Scientist: The target is a DUF1905 domain-containing protein: MSYSFTGRLWRWQGEAPASWIFVTLPGDIAFEIKCQVADRRAWGSVAVEARIGATAWHTSLFPEKAAGSYLLPIKASVRKTENLGDGDEATIELTVKG

The starting design is an 87-residue minibinder: MKYKATAVLEHKGKKRTLDLGIVDVTNDDEELEENVKEALKKAVPKFKDIFVVFMGVEPNSDYPVAFFIYDKDTGEAYFLLAKFEPQ

The two are predicted to dock like this:
Amino acid sequence: MSYSFTGRLWRWQGEAPASWIFVTLPGDIAFEIKCQVADRRAWGSVAVEARIGATAWHTSLFPEKAAGSYLLPIKASVRKTENLGDGDEATIELTVKG
Amino acid sequence: MKYKATAVLEHKGKKRTLDLGIVDVTNDDEELEENVKEALKKAVPKFKDIFVVFMGVEPNSDYPVAFFIYDKDTGEAYFLLAKFEPQ
Repeated sequence: MSYSFTGRLWRWQGEAPASWIFVTLPGDIAFEIKCQVADRRAWGSVAVEARIGATAWHTSLFPEKAAGSYLLPIKASVRKTENLGDGDEATIELTVKG
Repeated sequence: MKYKATAVLEHKGKKRTLDLGIVDVTNDDEELEENVKEALKKAVPKFKDIFVVFMGVEPNSDYPVAFFIYDKDTGEAYFLLAKFEPQ
């Protein structure tokens, strides 16, 4: 199953100096993914291949308690290659593994 | 290559320094994540089922290697900053 959306990169609000950058999935896409991966033994995280532009990588979606959605971590190598930072928008393609 | 690993684990603004012992550091992100995951489970016994995501390297930091940690049992997120030193 594949999904596409535009999301805004945001920096986790904490004291750490390192850049933990995420995108929060739109609620409707998050709901669809929850329905597609309703495996009772695999609570929470969802293994995905993510792609921004020509850059693809393997990662996971992690439940975001407050929003009822998922966080997608955007690692530094992807941000550097795609010239992205905190506050930028990116079109993201997700393929759920499995 | 095997390195002596130390790290700072942060949760909800609270920090603790961890001795991760000897960790095999490789150029494969997924292999590095698995090796750090195993070291974390030994250092923090309550971590029984966790995800480890390599987030990148932050130059000019004492603990330059950044990981995101998710505990599947509690739903809690942690931030890990590590350094790897030759033995």

What does the site look like?

Colleague: The target offers aromatic side chains, including Trp20, Phe22 and Phe62, a loop running through Pro17, Ala18 and Ser19, and polar groups such as Arg41, Ser45, Ser60 and Lys75. The structures and binding effects, however plausible, are computed rather than measured.

Scientist: With Gly75→Val, in the binder's fifth strand, would you expect stronger or weaker binding?

Colleague: Neither; it is predicted to be comparable. Neither version has a reliable placement on the target, so there are no contacts to interpret. The start remains the working design.

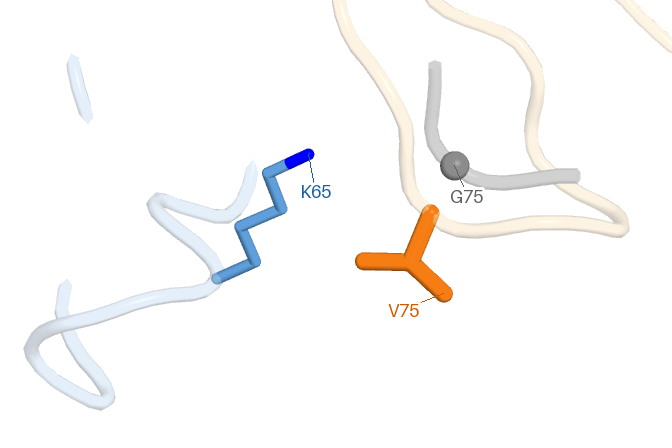
Gly75→Val near target Lys65, with the old side chain gray, the new one orange and target residues blue. Dashes in these pictures mark polar contacts in a single prediction; the discussion ignores those that don't recur across predictions.

Scientist: Is binding impaired by Phe79→Thr, on the same strand?

Colleague: Yes, predicted binding is impaired. A large aromatic ring gives way to a small polar group, but the docking is too uncertain to say what is lost.

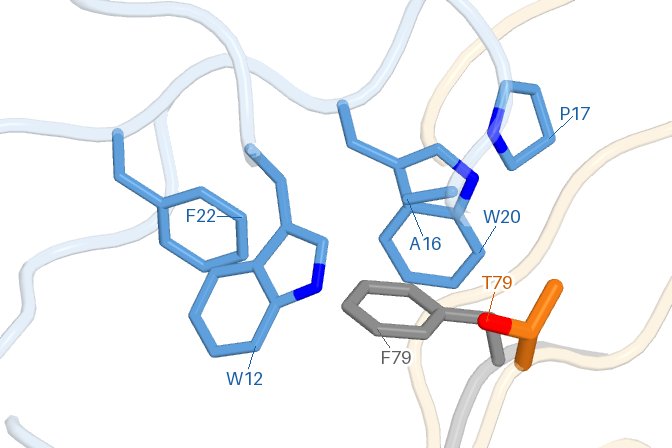
Phe79→Thr with target Trp12, Trp20 and Phe22.

Scientist: Tell me if Met55→Tyr, in the third strand, compromises binding.

Colleague: It does, in the prediction. Tyrosine is bulkier and less adaptable than methionine, though without a settled pose that explanation is a guess.

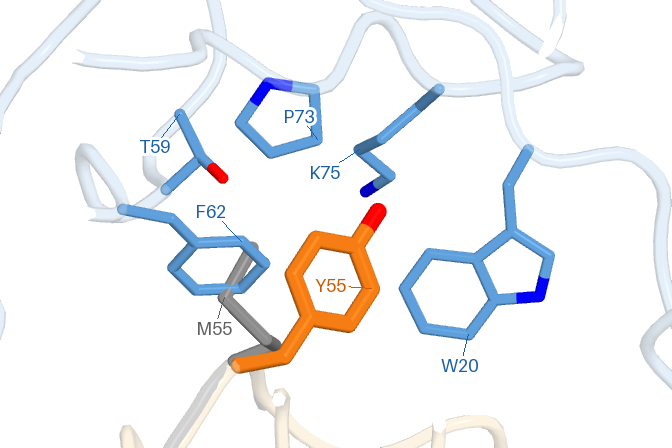
Met55→Tyr near target Trp20, Phe62 and Pro73, with the old binder laid onto the new pose.

Scientist: Could you say whether Glu58→Lys, in a binder loop, is favourable?

Colleague: It is predicted to be unfavourable. The swap reverses a charge, but the binder's placement is still unresolved.

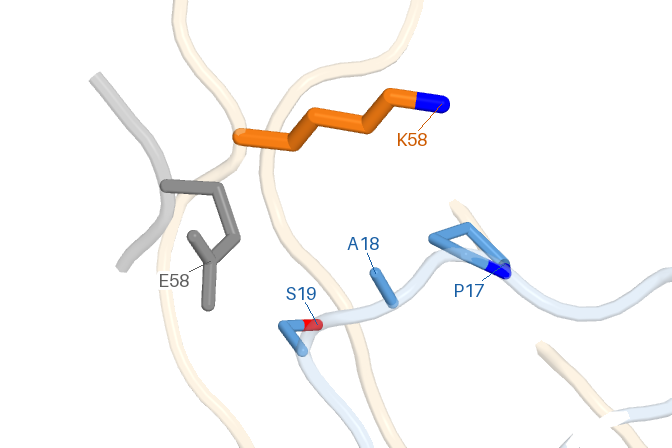
Glu58→Lys with target Pro17, Ala18 and Ser19.

Scientist: Would Phe67→Tyr, in the fourth strand, make a stronger or weaker binder?

Colleague: Weaker, as computed. It adds only a hydroxyl, and no dependable pose explains the cost. The working design is still the starting sequence.

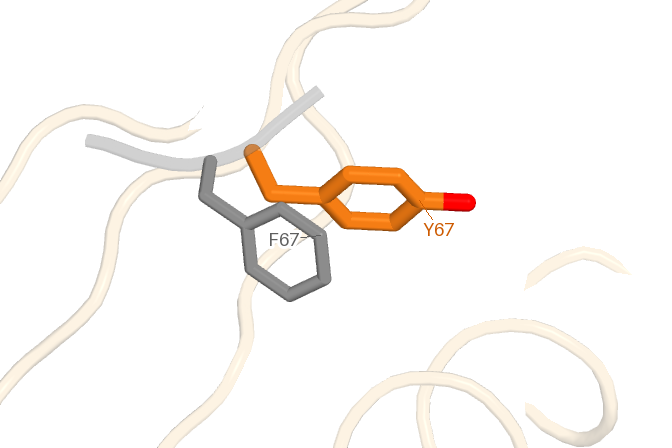
Phe67→Tyr, with no target residue close enough to draw.

Scientist: Does the loop swap Lys72→Asn impair binding?

Colleague: Not at all; predicted binding is enhanced. The binder now takes a credible pose, with Asn72 grazing target Ser45. A short, neutral amide may fit there better than a long, positive side chain, although so light a contact hardly explains the whole gain. This mutant becomes the working design.

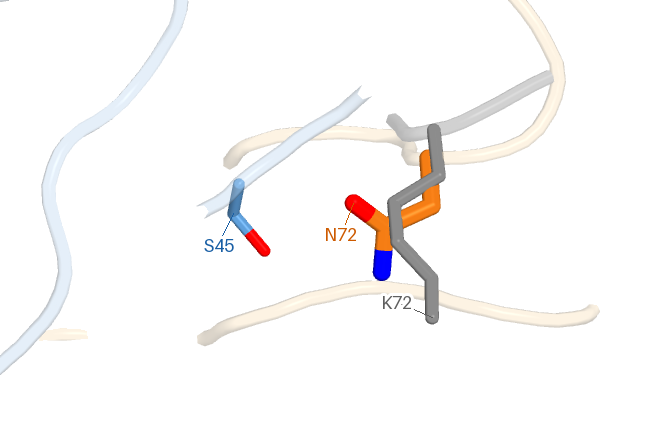
Lys72→Asn with target Ser45.

Scientist: Tell me whether Glu58→Asp compromises that design.

Colleague: Yes, modelled binding is compromised. Glu58 rests against target Pro17 and Ser19, hydrogen-bonding to the serine's side chain and backbone. Aspartate keeps the charge but only brushes those residues, suggesting that reach matters. Elsewhere, binder Lys15 loses its salt bridge to target Glu15, binder Glu10 comes close to that same negative charge, and binder Phe79 leaves target Phe22.

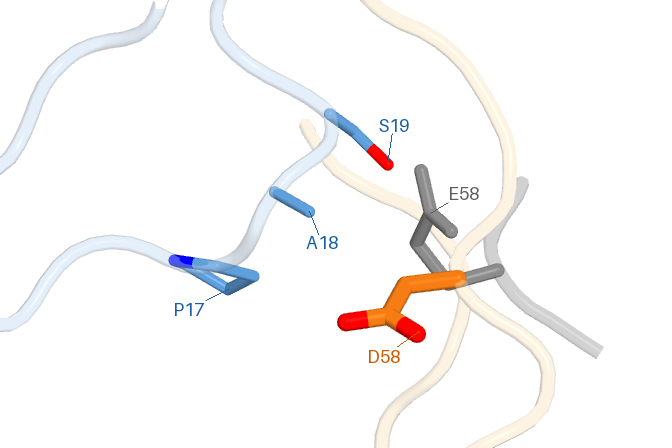
Glu58→Asp with target Pro17, Ala18 and Ser19.

Scientist: Is Glu58→Ile a favourable change?

Colleague: No, the prediction is unfavourable. Isoleucine's side chain cannot replace the hydrogen bonds to target Ser19, and the pose becomes uncertain again.

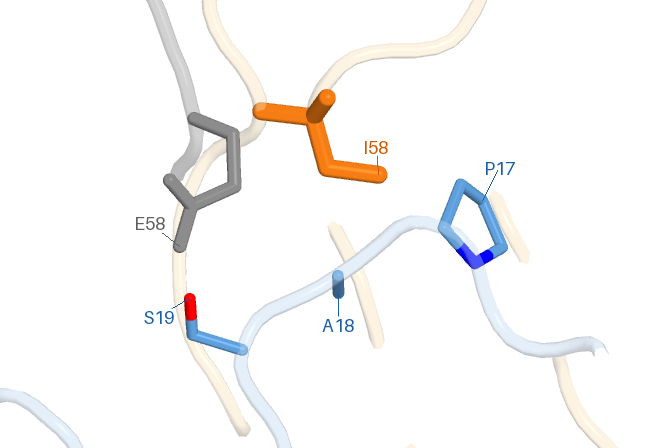
Glu58→Ile beside target Pro17, Ala18 and Ser19.

Scientist: With Asp29→Trp, in the first helix, is the binder stronger or weaker?

Colleague: Far weaker, by prediction. Asp29 forms a salt bridge with target Lys75. Tryptophan removes the charge and adds considerable bulk, and the mutant has no reliable pose. Either change could be responsible.

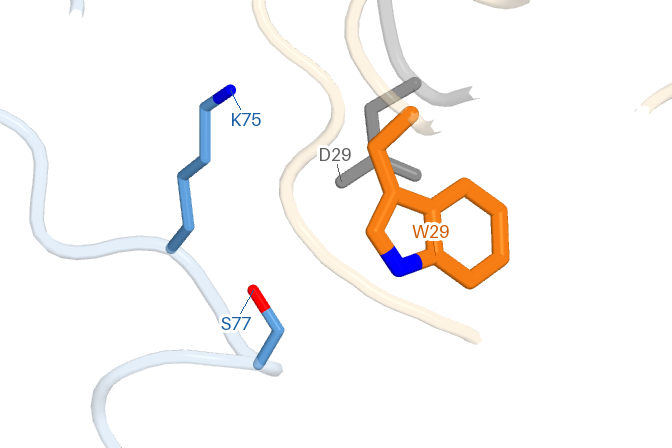
Asp29→Trp with target Lys75 and Ser77.

Scientist: Is binding impaired by Ser61→Leu, in a binder loop?

Colleague: No, it is predicted to improve. Serine has no lasting contact, whereas leucine nestles against target Pro17 and Ala18. Covering those small nonpolar residues plausibly outweighs binder Glu58 losing its contact with Pro17. Leu61 joins Asn72 in the working design.

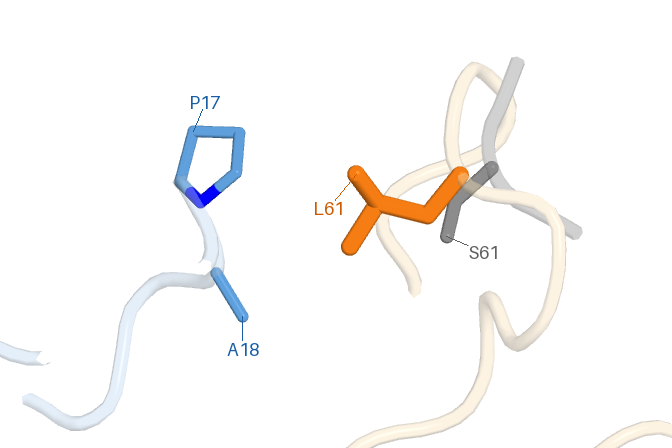
Ser61→Leu with target Pro17 and Ala18.

Scientist: With Leu61 in place, tell me if Glu58→Asp compromises binding.

Colleague: Yes, severely in the prediction. Here Glu58 lies against target Ala18 and still hydrogen-bonds to Ser19. Aspartate, one carbon shorter, keeps no steady contact, so charge alone seems insufficient.

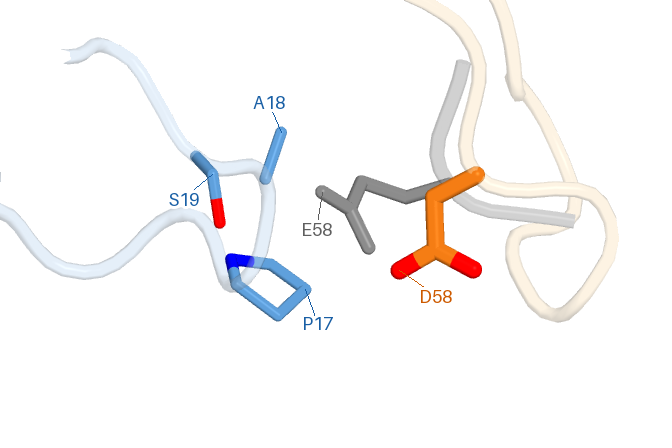
Glu58→Asp near target Pro17, Ala18 and Ser19.

Scientist: Could you say whether Leu61→Phe is favourable?

Colleague: Unfavourable, as modelled. The ring keeps leucine's contact with target Pro17 but loses Ala18, and binder Glu10 again approaches target Glu15. A branched side chain may follow this loop better than a flat one.

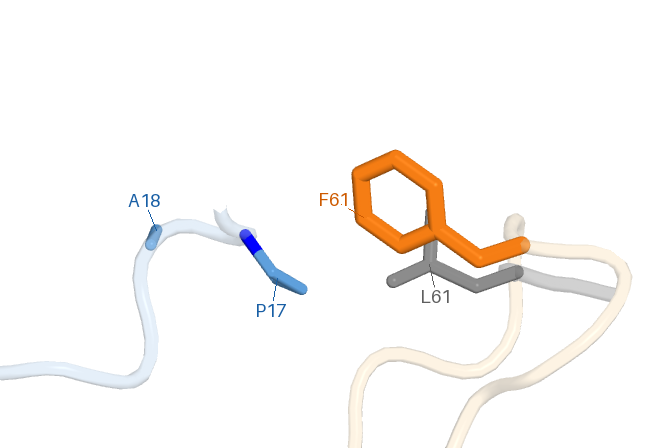
Leu61→Phe with target Pro17 and Ala18.

Scientist: Would Leu61→Gln give stronger or weaker binding?

Colleague: Weaker is the prediction. Glutamine merely skims target Pro17 and gives up Ala18. Together with serine and phenylalanine, it suggests that this position needs both nonpolar character and a suitable shape.

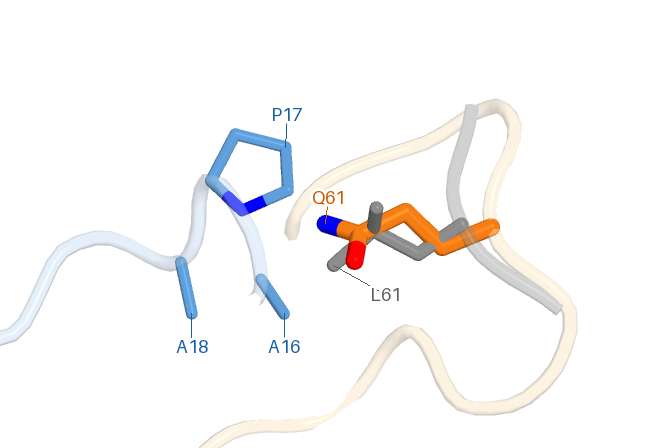
Leu61→Gln with target Ala16, Pro17 and Ala18.

Scientist: Is binding impaired by Glu58→Tyr?

Colleague: Yes, predicted binding is greatly impaired. Tyrosine keeps the contact with target Ala18 and the bond to Ser19's backbone, while trading the bond to that serine's side chain for one to target Arg79. Binder Glu30 and Phe68 also gain contacts with target His58 and Trp20, respectively. But binder Lys15 loses target Glu15, Leu61 loses Ala18, and Phe79 loses Phe22. Accommodating the ring may shift the interface at a cost the new contacts cannot repay.

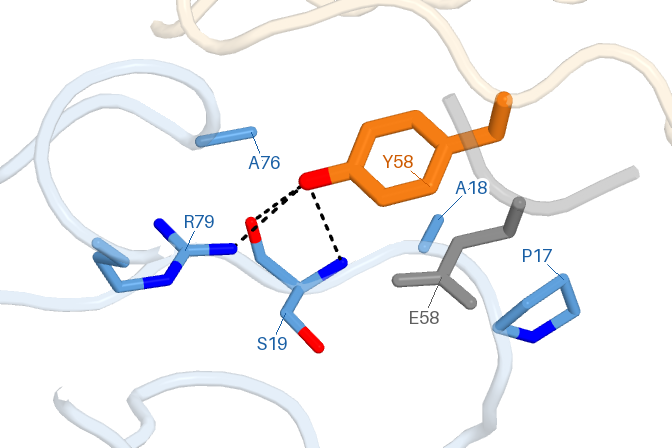
Glu58→Tyr with target Ala18, Ser19 and Arg79.

Scientist: Tell me if the reversal Asn72→Lys compromises binding.

Colleague: It does, with a large predicted loss. Asn72 lightly touches target Trp43 and Ser45, while lysine finds no stable partner. Such faint contacts don't account for the size of the effect.

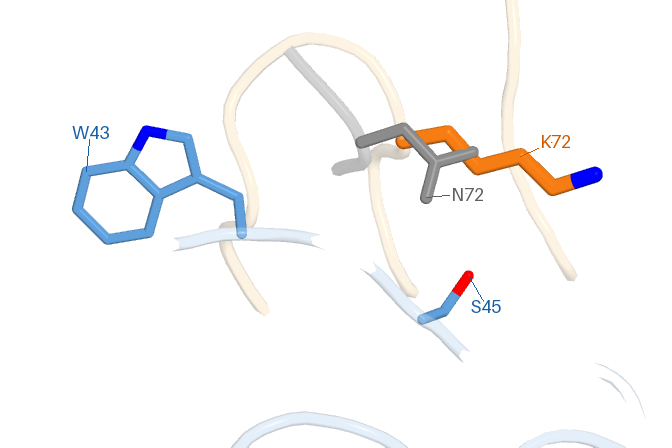
Asn72→Lys with target Trp43 and Ser45.

Scientist: Is Glu10→Asn, in the first strand, favourable?

Colleague: No, it is computed to be unfavourable. Neither residue holds a contact with the target. Elsewhere, binder Glu58 and Leu81 gain contact with target Pro17, and Glu58 bonds to the backbone of target Ala18, which Leu61 no longer covers. Those mixed shifts give no clear cause.

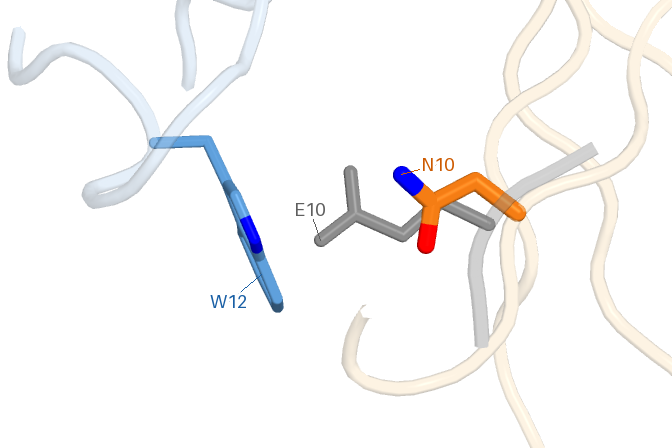
Glu10→Asn with target Trp12.

Scientist: Would you call the Glu58→Ala mutant stronger or weaker?

Colleague: Much weaker, in the prediction. A methyl group cannot reproduce glutamate's hydrogen bonds to target Ser19, and the contact with Ala18 goes too. The working design keeps Glu58.

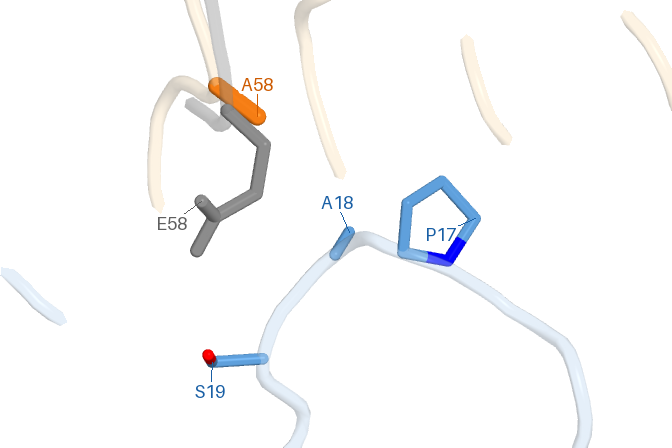
Glu58→Ala with target Pro17, Ala18 and Ser19.

Scientist: Is binding impaired by Phe51→Asn, in the third strand?

Colleague: Not at all; predicted binding is greatly enhanced. Phenylalanine leans on target Ser45 and Phe62. Asparagine keeps the Phe62 contact and hydrogen-bonds to target Ser45 and Ser60, giving their hydroxyls a polar partner. Binder Asp49 gains a salt bridge with target Arg41, while binder Tyr70 and Asn72 bond to the backbones of target Trp43 and Ser45, respectively.

The smaller residue probably lets this polar patch fit together more closely. That appears to outweigh losing the salt bridge from binder Lys15 to target Glu15 and the bond from binder Glu58 to the side chain of target Ser19. Asn51 enters the working design.

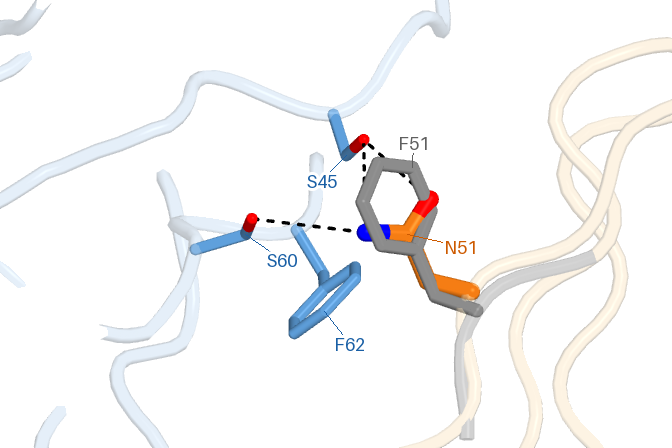
Phe51→Asn with target Ser45, Ser60 and Phe62.

Scientist: Tell me if Lys2→Leu, in the first strand, compromises binding.

Colleague: No, predicted binding is intact and about the same. Neither side chain steadily engages the target, and the swap is not kept.

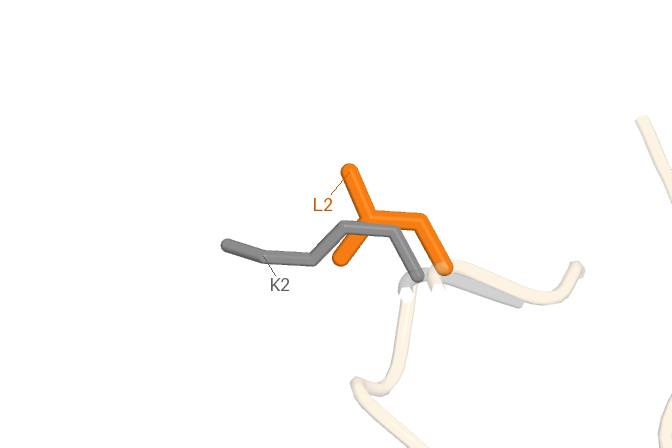
Lys2→Leu, with no target residue close enough to draw.

Scientist: Which design is best overall?

Colleague: The one carrying Phe51→Asn/Ser61→Leu/Lys72→Asn. It is predicted to bind far better than the start, with a confidently modelled interface. Its sequence is: MKYKATAVLEHKGKKRTLDLGIVDVTNDDEELEENVKEALKKAVPKFKDINVVFMGVEPNLDYPVAFFIYDNDTGEAYFLLAKFEPQ

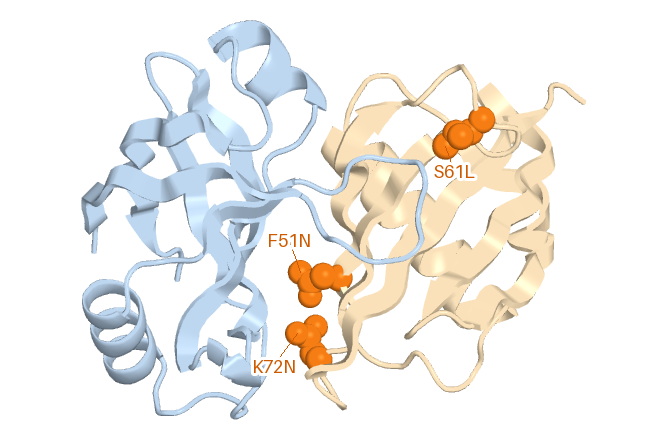
The whole final complex, with the target pale blue, the binder pale orange and the side chains that differ from the start as orange spheres.

Scientist: What does this target want from a binder?

Colleague: The predictions favour a nonpolar centre with well-matched polar groups around it. Binder Met55, Ala66, Phe79 and Leu81 gather around target Trp20, while binder Val53, Phe68 and Tyr70 meet target Phe62. The binder's backbone adds hydrogen bonds from Met55 to target Ala76 and from Phe67 to target Trp20.

Around that centre, they favour small amides at binder positions 51 and 72, both bonding to target Ser45, and leucine at 61 against target Pro17 and Ala18. Acidic side chains meet the target's positive charges: binder Asp29 pairs with Lys75, and binder Asp49 and Asp73 with Arg41. Glutamate is preferred at 58 over every alternative tried, although those comparisons all precede Asn51 and it is not among the final interface's steady contacts.

The predictions argue against lysine at 72, phenylalanine at 51, an aromatic or polar residue at 61, and tryptophan in place of the acid at 29. With less structural support, they also favour leaving Met55, Phe67 and Phe79 as they are.